User: The target is a HEPN domain protein from Bacillota: MDLASAEHLLNMHPTPMEVICYHCQQSAEKYLKSYLVLRGKNPPKTHDLDELCKLCSETHDGFGKVADHCSDLTAYGVQTRYPMGLTLEERDTSQALNGARAIREFILALAAELAG

The starting nanobody, numbered sequentially along its chain: QVQLQESGGGLVQPGGSLRLSCAASGLTFNKYIIGWFRQAPGKEREFVAMIWIVLGRTDYADSVKGRFTISRDNGKNTVYLQMDSLKPEDTAVYYCAARNYLQEIPSGGLEGLSWGQGTQVTVSS

The predicted pose of the binder on its target:
């Protein structure tokens, strides 16, 4: 749902880059938490995807492939409006979408392995 | 807690260069925005440059664009400010500042920043 929303919003003008990046972070968060539930764990209430990725990696060796995406998306999911705040660019939305897609595909592949 | 240690300040002639360092400890480096502010005598502390450690994204005050370059060394938890083409108006105490971007800061002010002790930069003939 969140990733489909982000992809839909990409075609708007002006492009709502903050909202797109937020939905990408939310999508990744939900997939990581869903994986923890599949492995019998209680996911913590956090928006820090590095924390979630670390917990996921305790049960599977492959999360190194998405670790950098988790770091980037955690930053993209935060909104700031003061000096030292991030001004988003189109490349940030592309990077957020690519990261969210990579995490989705990875988690879906792992879920399929558990089901088979 | 977060500790920031500046170094590299000094006296330099106009047109010269200096490199400031800010070594950070007591933090998860990737969770921080680290930057530099400066304060000249009788003036308010002003923004100079910043870097989002995780993204490598930088920004600069208009007065230093093209002359100053901020960078990071993640292996040393250190941020650098390369200052070229220095002018007398760059004379100030330079402060390293850091903020965890996961922590909310009300109103967008300077509260909630961690600060170093400052290093003096003097540009004089």
């Amino acid at each position: 749902m969140d990733l489909a929303s982000a992809e839909h919003l990409l075609n708007m003008h002006p492009t709502p880059m903050e909202v797109i990046c937020y939905h990408c972070q939310q999508s990744a968060e939900k997939y990581l938490k869903s994986y923890l539930v599949l492995r019998g764990k209680n996911p913590p209430k956090t928006h820090d995807l590095d924390e979630l990725c670390k917990l996921c990696s305790e049960t599977h060796d492959g999360f190194g492939k998405v670790a950098d995406h988790c770091s980037d998306l955690t930053a993209y999911g935060v909104q700031t409006r003061y000096p030292m705040g991030l001004t988003l660019e189109e490349r940030d939305t592309s990077q957020a979408l690519n990261g969210a897609r990579a995490i989705r595909e990875f988690i879906l592949a792992l879920a399929a392995e558990l089901a088979g | 807690q977060v500790q920031l240690q500046e170094s590299g300040g000094g006296l330099v002639q106009p047109g010269g260069s200096l490199r400031l360092s800010c070594a950070a400890s007591g933090l998860t480096f990737n969770k921080y925005i680290i930057g530099w502010f400066r304060q000249a005598p009788g003036k308010e502390r002003e923004f100079v440059a910043m870097i989002w450690i995780v993204l490598g994204r930088t920004d600069y005050a208009d007065s230093v664009k093209g002359r100053f370059t901020i960078s990071r060394d993640n292996g040393k938890n250190t941020v650098y400010l390369q200052m070229d083409s220095l002018k007398p108006e760059d004379t100030a105490v330079y402060y390293c500042a850091a903020r965890n971007y996961l922590q909310e800061i009300p109103s967008g002010g300077l509260e909630g920043l961690s600060w170093g002790q400052g290093t003096q930069v003097t540009v004089s003939s």

Model: All structures and effects here are computed predictions for the binding interface, not measurements.

User: The binder's Tyr101, in CDR3, rests against target Thr74 and Ala75. Categorise tyrosine 101 to arginine: is it predicted to be affinity-enhancing, affinity-reducing or affinity-neutral?

Model: Affinity-reducing, by a large predicted margin. The mutant has no reliable placement on the target. This helical patch probably suits an aromatic ring better than a flexible, charged chain. The starting design remains the reference.

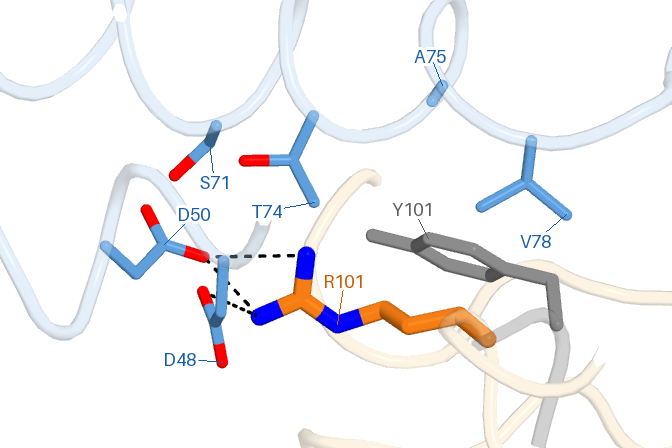
Tyrosine 101 to arginine, with the old side chain gray, the new one orange and target residues, including Thr74, Ala75 and Val78, blue. These views use one predicted model apiece and draw its polar contacts as dashes; the description keeps to bonds found in a majority of the models.

User: Binder Lys31, in CDR1, forms salt bridges with target Asp48 and Asp50, while Ile105 in CDR3 has no lasting contact. Would lysine 31 to threonine plus isoleucine 105 to methionine tighten or loosen the modelled grip?

Model: Loosen it greatly, in the prediction. No dependable complex emerges. Threonine cannot pair charges with the aspartates, which may be the cause, though the substitutions are not tested separately.

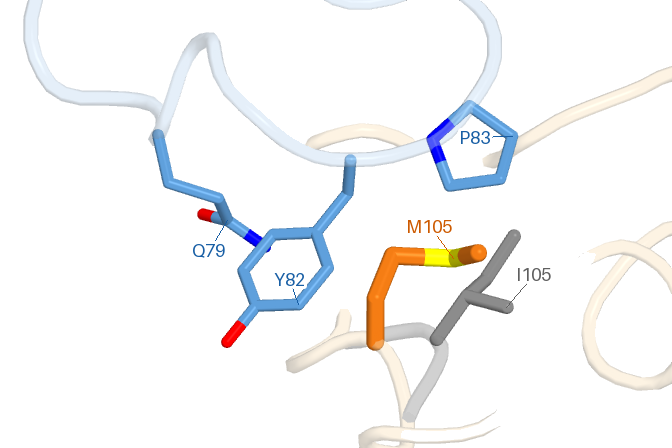
Isoleucine 105 to methionine, with target Gln79, Tyr82 and Pro83.

User: Gly109 in CDR3 has no consistent target contact. Does the glycine 109 to threonine mutant show enhanced predicted affinity over the reference?

Model: Yes, predicted affinity is enhanced, and this mutant becomes the reference. Thr109 only grazes target Pro83, which hardly explains the gain. Replacing a flexible glycine may steady the loop.

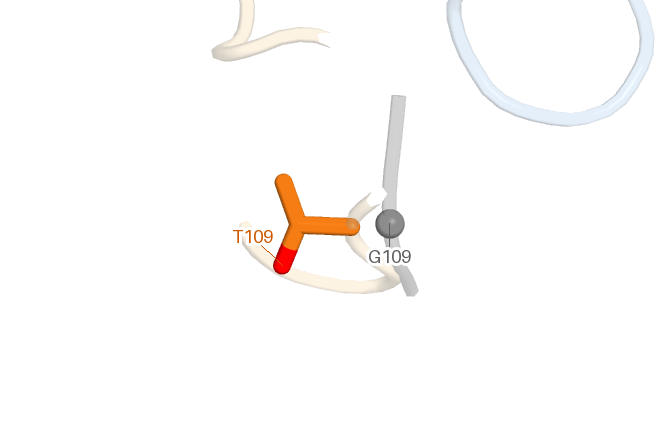
Glycine 109 to threonine, with no target residue near enough to be drawn.

User: Trp52 in CDR2 lies against target Ala75, Gly85 and Leu86 and hydrogen-bonds to the Met84 backbone. Binder Ile105 has no regular partner. Is tryptophan 52 to isoleucine with isoleucine 105 to serine a predicted gain of affinity?

Model: No, the pair sharply reduces predicted affinity. Ile52 keeps only Leu86, and Ser105 brushes target Tyr82. A new salt bridge from binder Arg57 to target Glu89 does not compensate. Losing the broad indole ring is a plausible cause, but the serine may contribute.

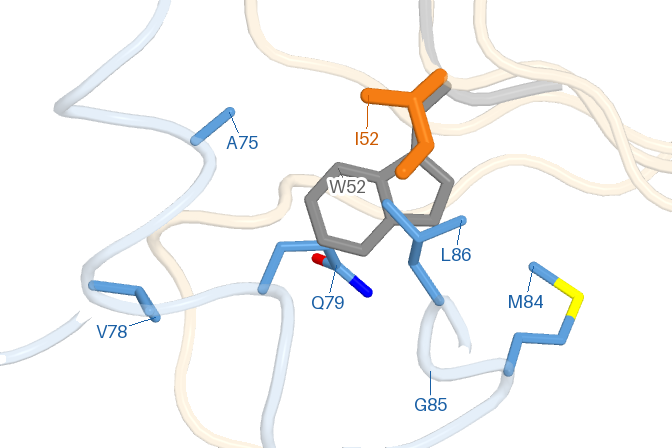
Tryptophan 52 to isoleucine, with target Ala75, Met84, Gly85 and Leu86.

User: I'm deciding whether to order tryptophan 52 to threonine alone, replacing that same ring and hydrogen-bond donor. Is it expected to bind better or worse than the reference?

Model: Much worse; predicted binding drops steeply. Thr52 retains only target Leu86, although binder Arg57 gains contact with target Arg91, and binder Ile105 with target Pro83. This mutant isolates position 52, suggesting that a small side chain cannot span the surface tryptophan covers.

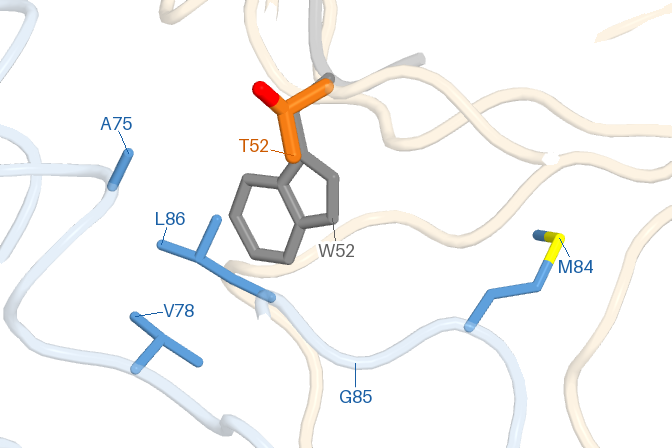
Tryptophan 52 to threonine, with target Ala75, Val78, Met84 and Leu86.

User: Gly108 in CDR3 makes no persistent contact. How does glycine 108 to leucine stack up against the reference on predicted binding?

Model: Behind it, in the prediction. Leu108 does settle against target Arg81, so the contacts do not explain the loss. The loop may need glycine's small size or backbone freedom here.

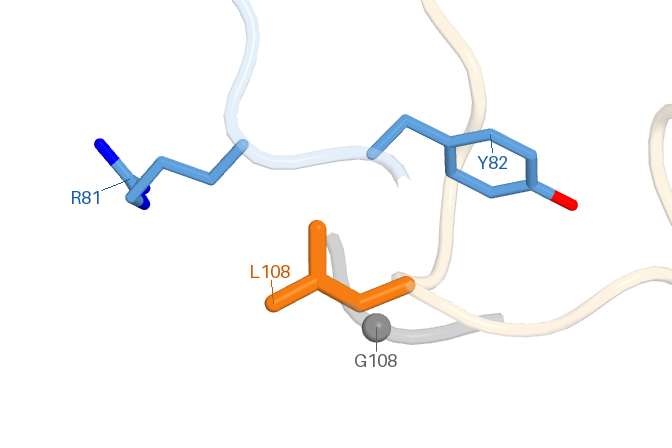
Glycine 108 to leucine, with target Arg81 and Tyr82.

User: In CDR3, Arg99 lightly touches target Pro83 and Met84, and Thr109 grazes Pro83. How would you categorise the predicted effect of arginine 99 to tyrosine with threonine 109 to glycine?

Model: Strongly affinity-reducing, as computed. The binder finds no convincing position. Restoring Gly109 undoes the earlier gain, but the starting design has a defined interface with that glycine, which implicates Tyr99 too. Its rigid ring may not fit where arginine can bend.

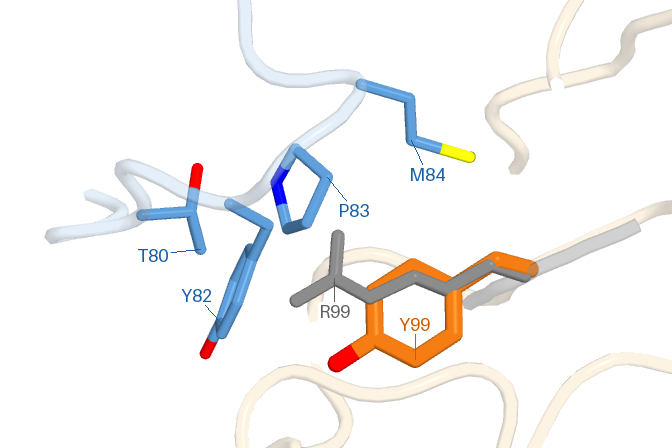
Arginine 99 to tyrosine, with target Thr80, Tyr82, Pro83 and Met84.

User: Binder Lys31 pairs with target Asp48 and Asp50, and binder Trp52 engages target Ala75 and Met84 through Leu86. Would lysine 31 to histidine plus tryptophan 52 to methionine tighten or loosen the modelled grip?

Model: The prediction is that they loosen it. His31 only skims the aspartates, while Met52 keeps Ala75 and Leu86 but lacks the hydrogen bond. Binder Arg99 gains target Thr80 and a bond to the Met84 backbone, but binder Leu102 and Leu113 lose Asp48 and Met84, respectively. Weaker charge pairing and the missing ring could both matter.

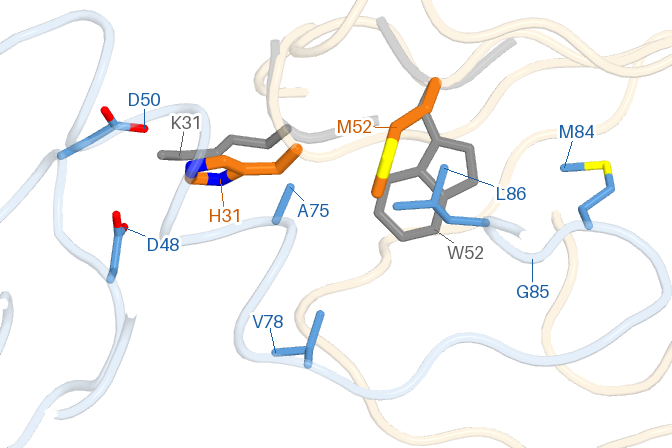
Tryptophan 52 to methionine and lysine 31 to histidine, with target Asp48, Asp50, Ala75 and Leu86.

User: Leu110 in CDR3 sits against target Pro83. Does leucine 110 to phenylalanine show enhanced computed affinity over the reference?

Model: No, computed affinity is diminished. Phe110 holds no stable contact, and binder Leu113 loses target Met84. The larger ring probably fits poorly beside the proline and disturbs neighbouring packing.

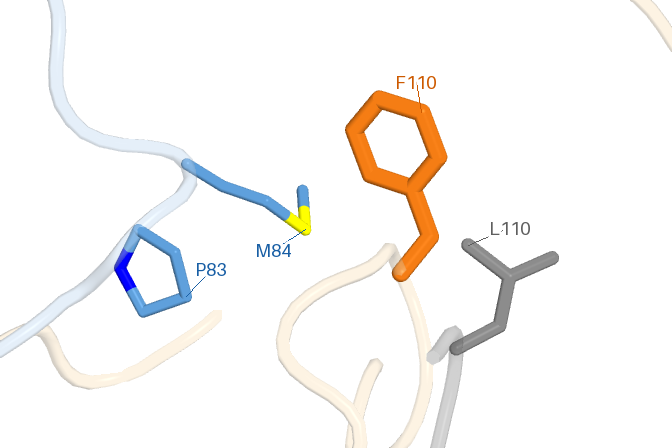
Leucine 110 to phenylalanine, with target Pro83 and Met84.

User: In CDR3, Ser107 just reaches target Tyr82, and Leu113 nestles against target Pro83 and Met84. Is serine 107 to tyrosine with leucine 113 to histidine a predicted gain of affinity?

Model: No, predicted affinity falls a long way. Tyr107 covers target Pro83, Met84 and Gly85, but His113 disengages and the binder shifts. Binder Met50 loses Met84, and binder Trp52 trades its hydrogen bond and Gly85 contact for packing against target Gln79 and Met84. The tyrosine may crowd this loop, or histidine may be too polar to replace leucine.

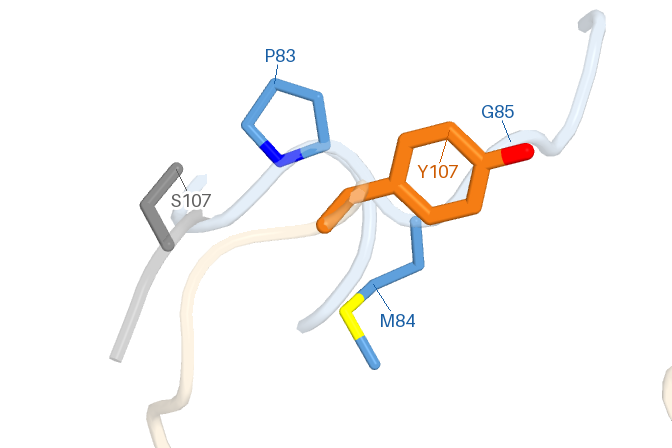
Serine 107 to tyrosine, with the old binder laid onto the new pose beside target Pro83, Met84 and Gly85.

User: Neither Glu104 nor Ile105 in CDR3 touches the target consistently. If I order glutamate 104 to tyrosine with isoleucine 105 to proline, should I expect better or worse binding than the reference?

Model: Worse; expected binding drops. Tyr104 meets target Val78 and Tyr82, but Pro105 finds no steady partner and binder Leu113 loses target Met84. Either the added ring or proline's constrained backbone could reshape CDR3 unfavourably.

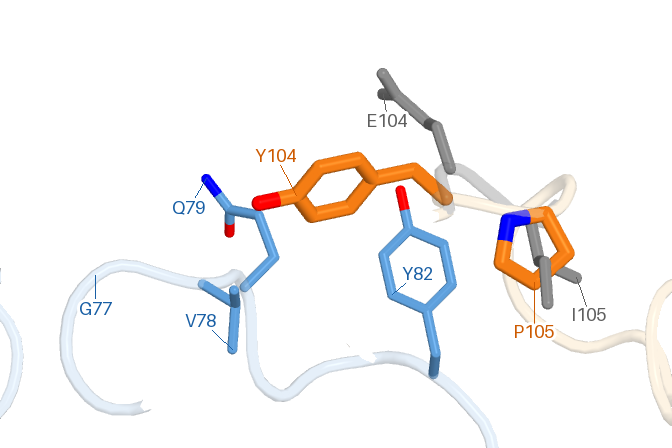
Glutamate 104 to tyrosine and isoleucine 105 to proline, with target Val78, Gln79 and Tyr82.

User: Ile34 in CDR1 has a glancing contact with target Met84, and binder Leu110 leans on target Pro83. How does isoleucine 34 to methionine with leucine 110 to valine compare with the reference?

Model: It falls behind on predicted binding. Met34 remains at the fringe of Met84, while Val110 loses Pro83. Valine may be too short, although Met34 could share the blame. Together with the phenylalanine result, this suggests that leucine's shape matters at position 110.

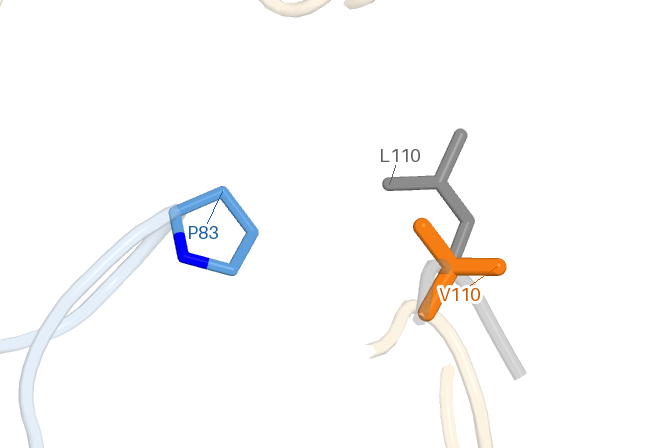
Leucine 110 to valine, with target Pro83.

User: Pro106 in CDR3 brushes target Tyr82. Categorise proline 106 to lysine: enhancing, reducing or neutral for predicted affinity?

Model: Predicted to be affinity-reducing. Lys106 makes no sustained contact, and binder Leu113 separates from target Met84. Proline probably helps hold CDR3 in a shape that positions other side chains.

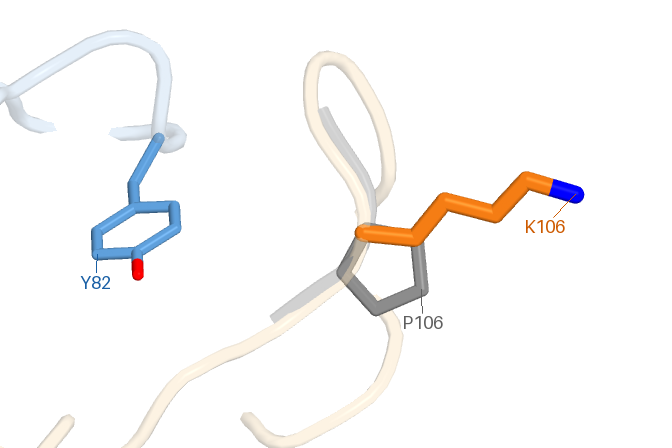
Proline 106 to lysine, with target Tyr82.

User: Binder Trp52 spans target Ala75, Gly85 and Leu86 and bonds to Met84, while binder Ser107 skims target Tyr82. Would tryptophan 52 to glutamate plus serine 107 to proline tighten or loosen the modelled grip?

Model: Loosen it considerably, as modelled. Glu52 keeps only Leu86, and Pro107 still skims Tyr82. Binder Leu102 loses target Thr74, although binder Arg99 bonds to the Met84 backbone and binder Ile105 reaches target Pro83. A carboxylate seems ill suited to this largely nonpolar patch, but the proline's share is unresolved.

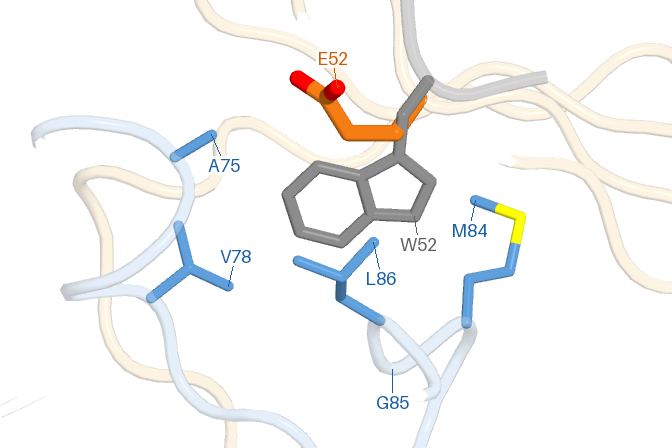
Tryptophan 52 to glutamate, with target Ala75, Met84, Gly85 and Leu86.

User: Gly35 in CDR1 makes faint contact with target Met84. Does glycine 35 to isoleucine show enhanced predicted affinity over the reference?

Model: No, predicted affinity is greatly diminished. The mutant cannot be placed with confidence. A branched side chain may fill the space that target Met84 occupies among binder Ile33, Phe37 and Met50.

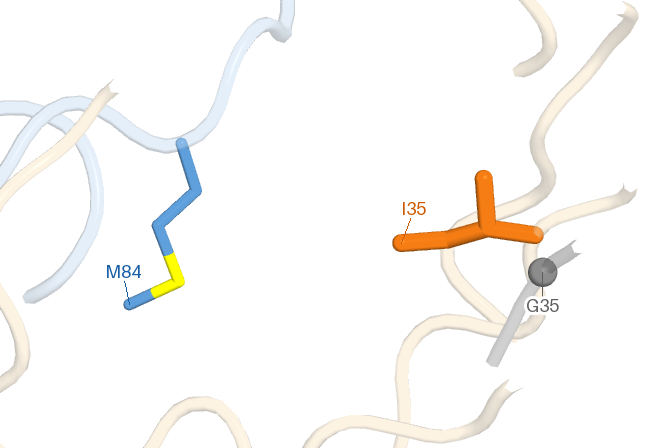
Glycine 35 to isoleucine, with target Met84.

User: In the reference's CDR3, Tyr101 rests on target Thr74, Ala75 and Val78, and Thr109 grazes target Pro83. Is tyrosine 101 to phenylalanine with threonine 109 to aspartate a predicted gain of affinity?

Model: Yes, predicted affinity improves, and this mutant becomes the reference. Both new residues keep their predecessors' contacts. Binder Trp52 and Arg99 now reach target Thr80, and Arg99 hydrogen-bonds to the target's Arg81 backbone, while Trp52 loses its bond to target Met84. The interface may settle more snugly, but neither substitution can be credited alone.

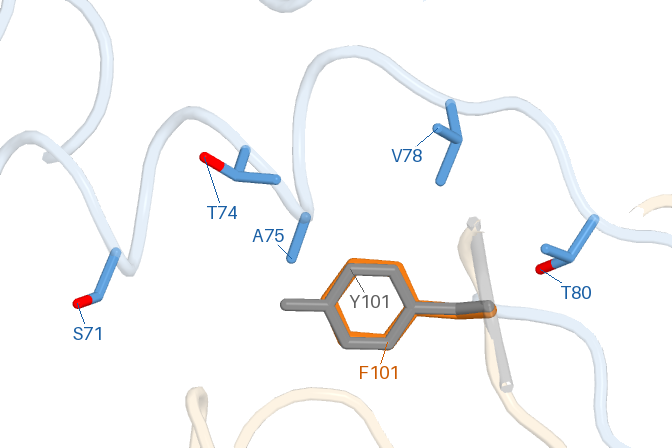
Tyrosine 101 to phenylalanine, with target Thr74, Ala75, Val78 and Thr80.

User: Which design comes out best overall?

Model: The one carrying tyrosine 101 to phenylalanine and glycine 109 to aspartate relative to the start. It is predicted to bind far better than the starting nanobody, with a confidently modelled interface.

Its sequence is: QVQLQESGGGLVQPGGSLRLSCAASGLTFNKYIIGWFRQAPGKEREFVAMIWIVLGRTDYADSVKGRFTISRDNGKNTVYLQMDSLKPEDTAVYYCAARNFLQEIPSGDLEGLSWGQGTQVTVSS

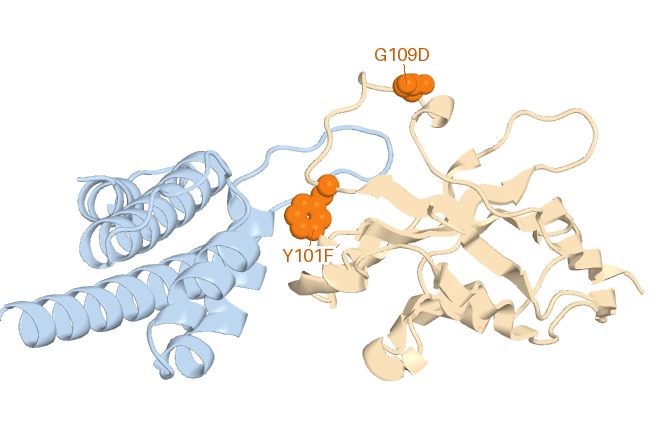
The whole final complex, with the target pale blue, the binder pale orange and side chains that differ from the start as orange spheres.

User: What does this target want from a binder?

Model: The predictions favour a hydrophobic centre with charged partners at its edges. Against the target's helix around Ala75, they favour binder Trp52, Leu55 and an uncharged aromatic ring at 101. Tryptophan's breadth probably matters more than its hydrogen bond, which the best design lacks.

Target Met84 is enclosed by binder Ile33, Phe37, Met50 and Leu113, with Gly35 apparently leaving room, while binder Leu110 and Leu113 cover target Pro83. Binder Lys31 supplies a positive charge for target Asp48 and Asp50, binder Arg57 does so for target Asp92, and binder Arg99 hydrogen-bonds to the target loop's backbone.

Within CDR3, the predictions favour keeping Pro106 and Gly108, with threonine at 109 or aspartate there alongside Phe101. They argue against shrinking Trp52, placing charge at 52 or 101, crowding target Met84, or adding bulky CDR3 side chains merely to gain contacts.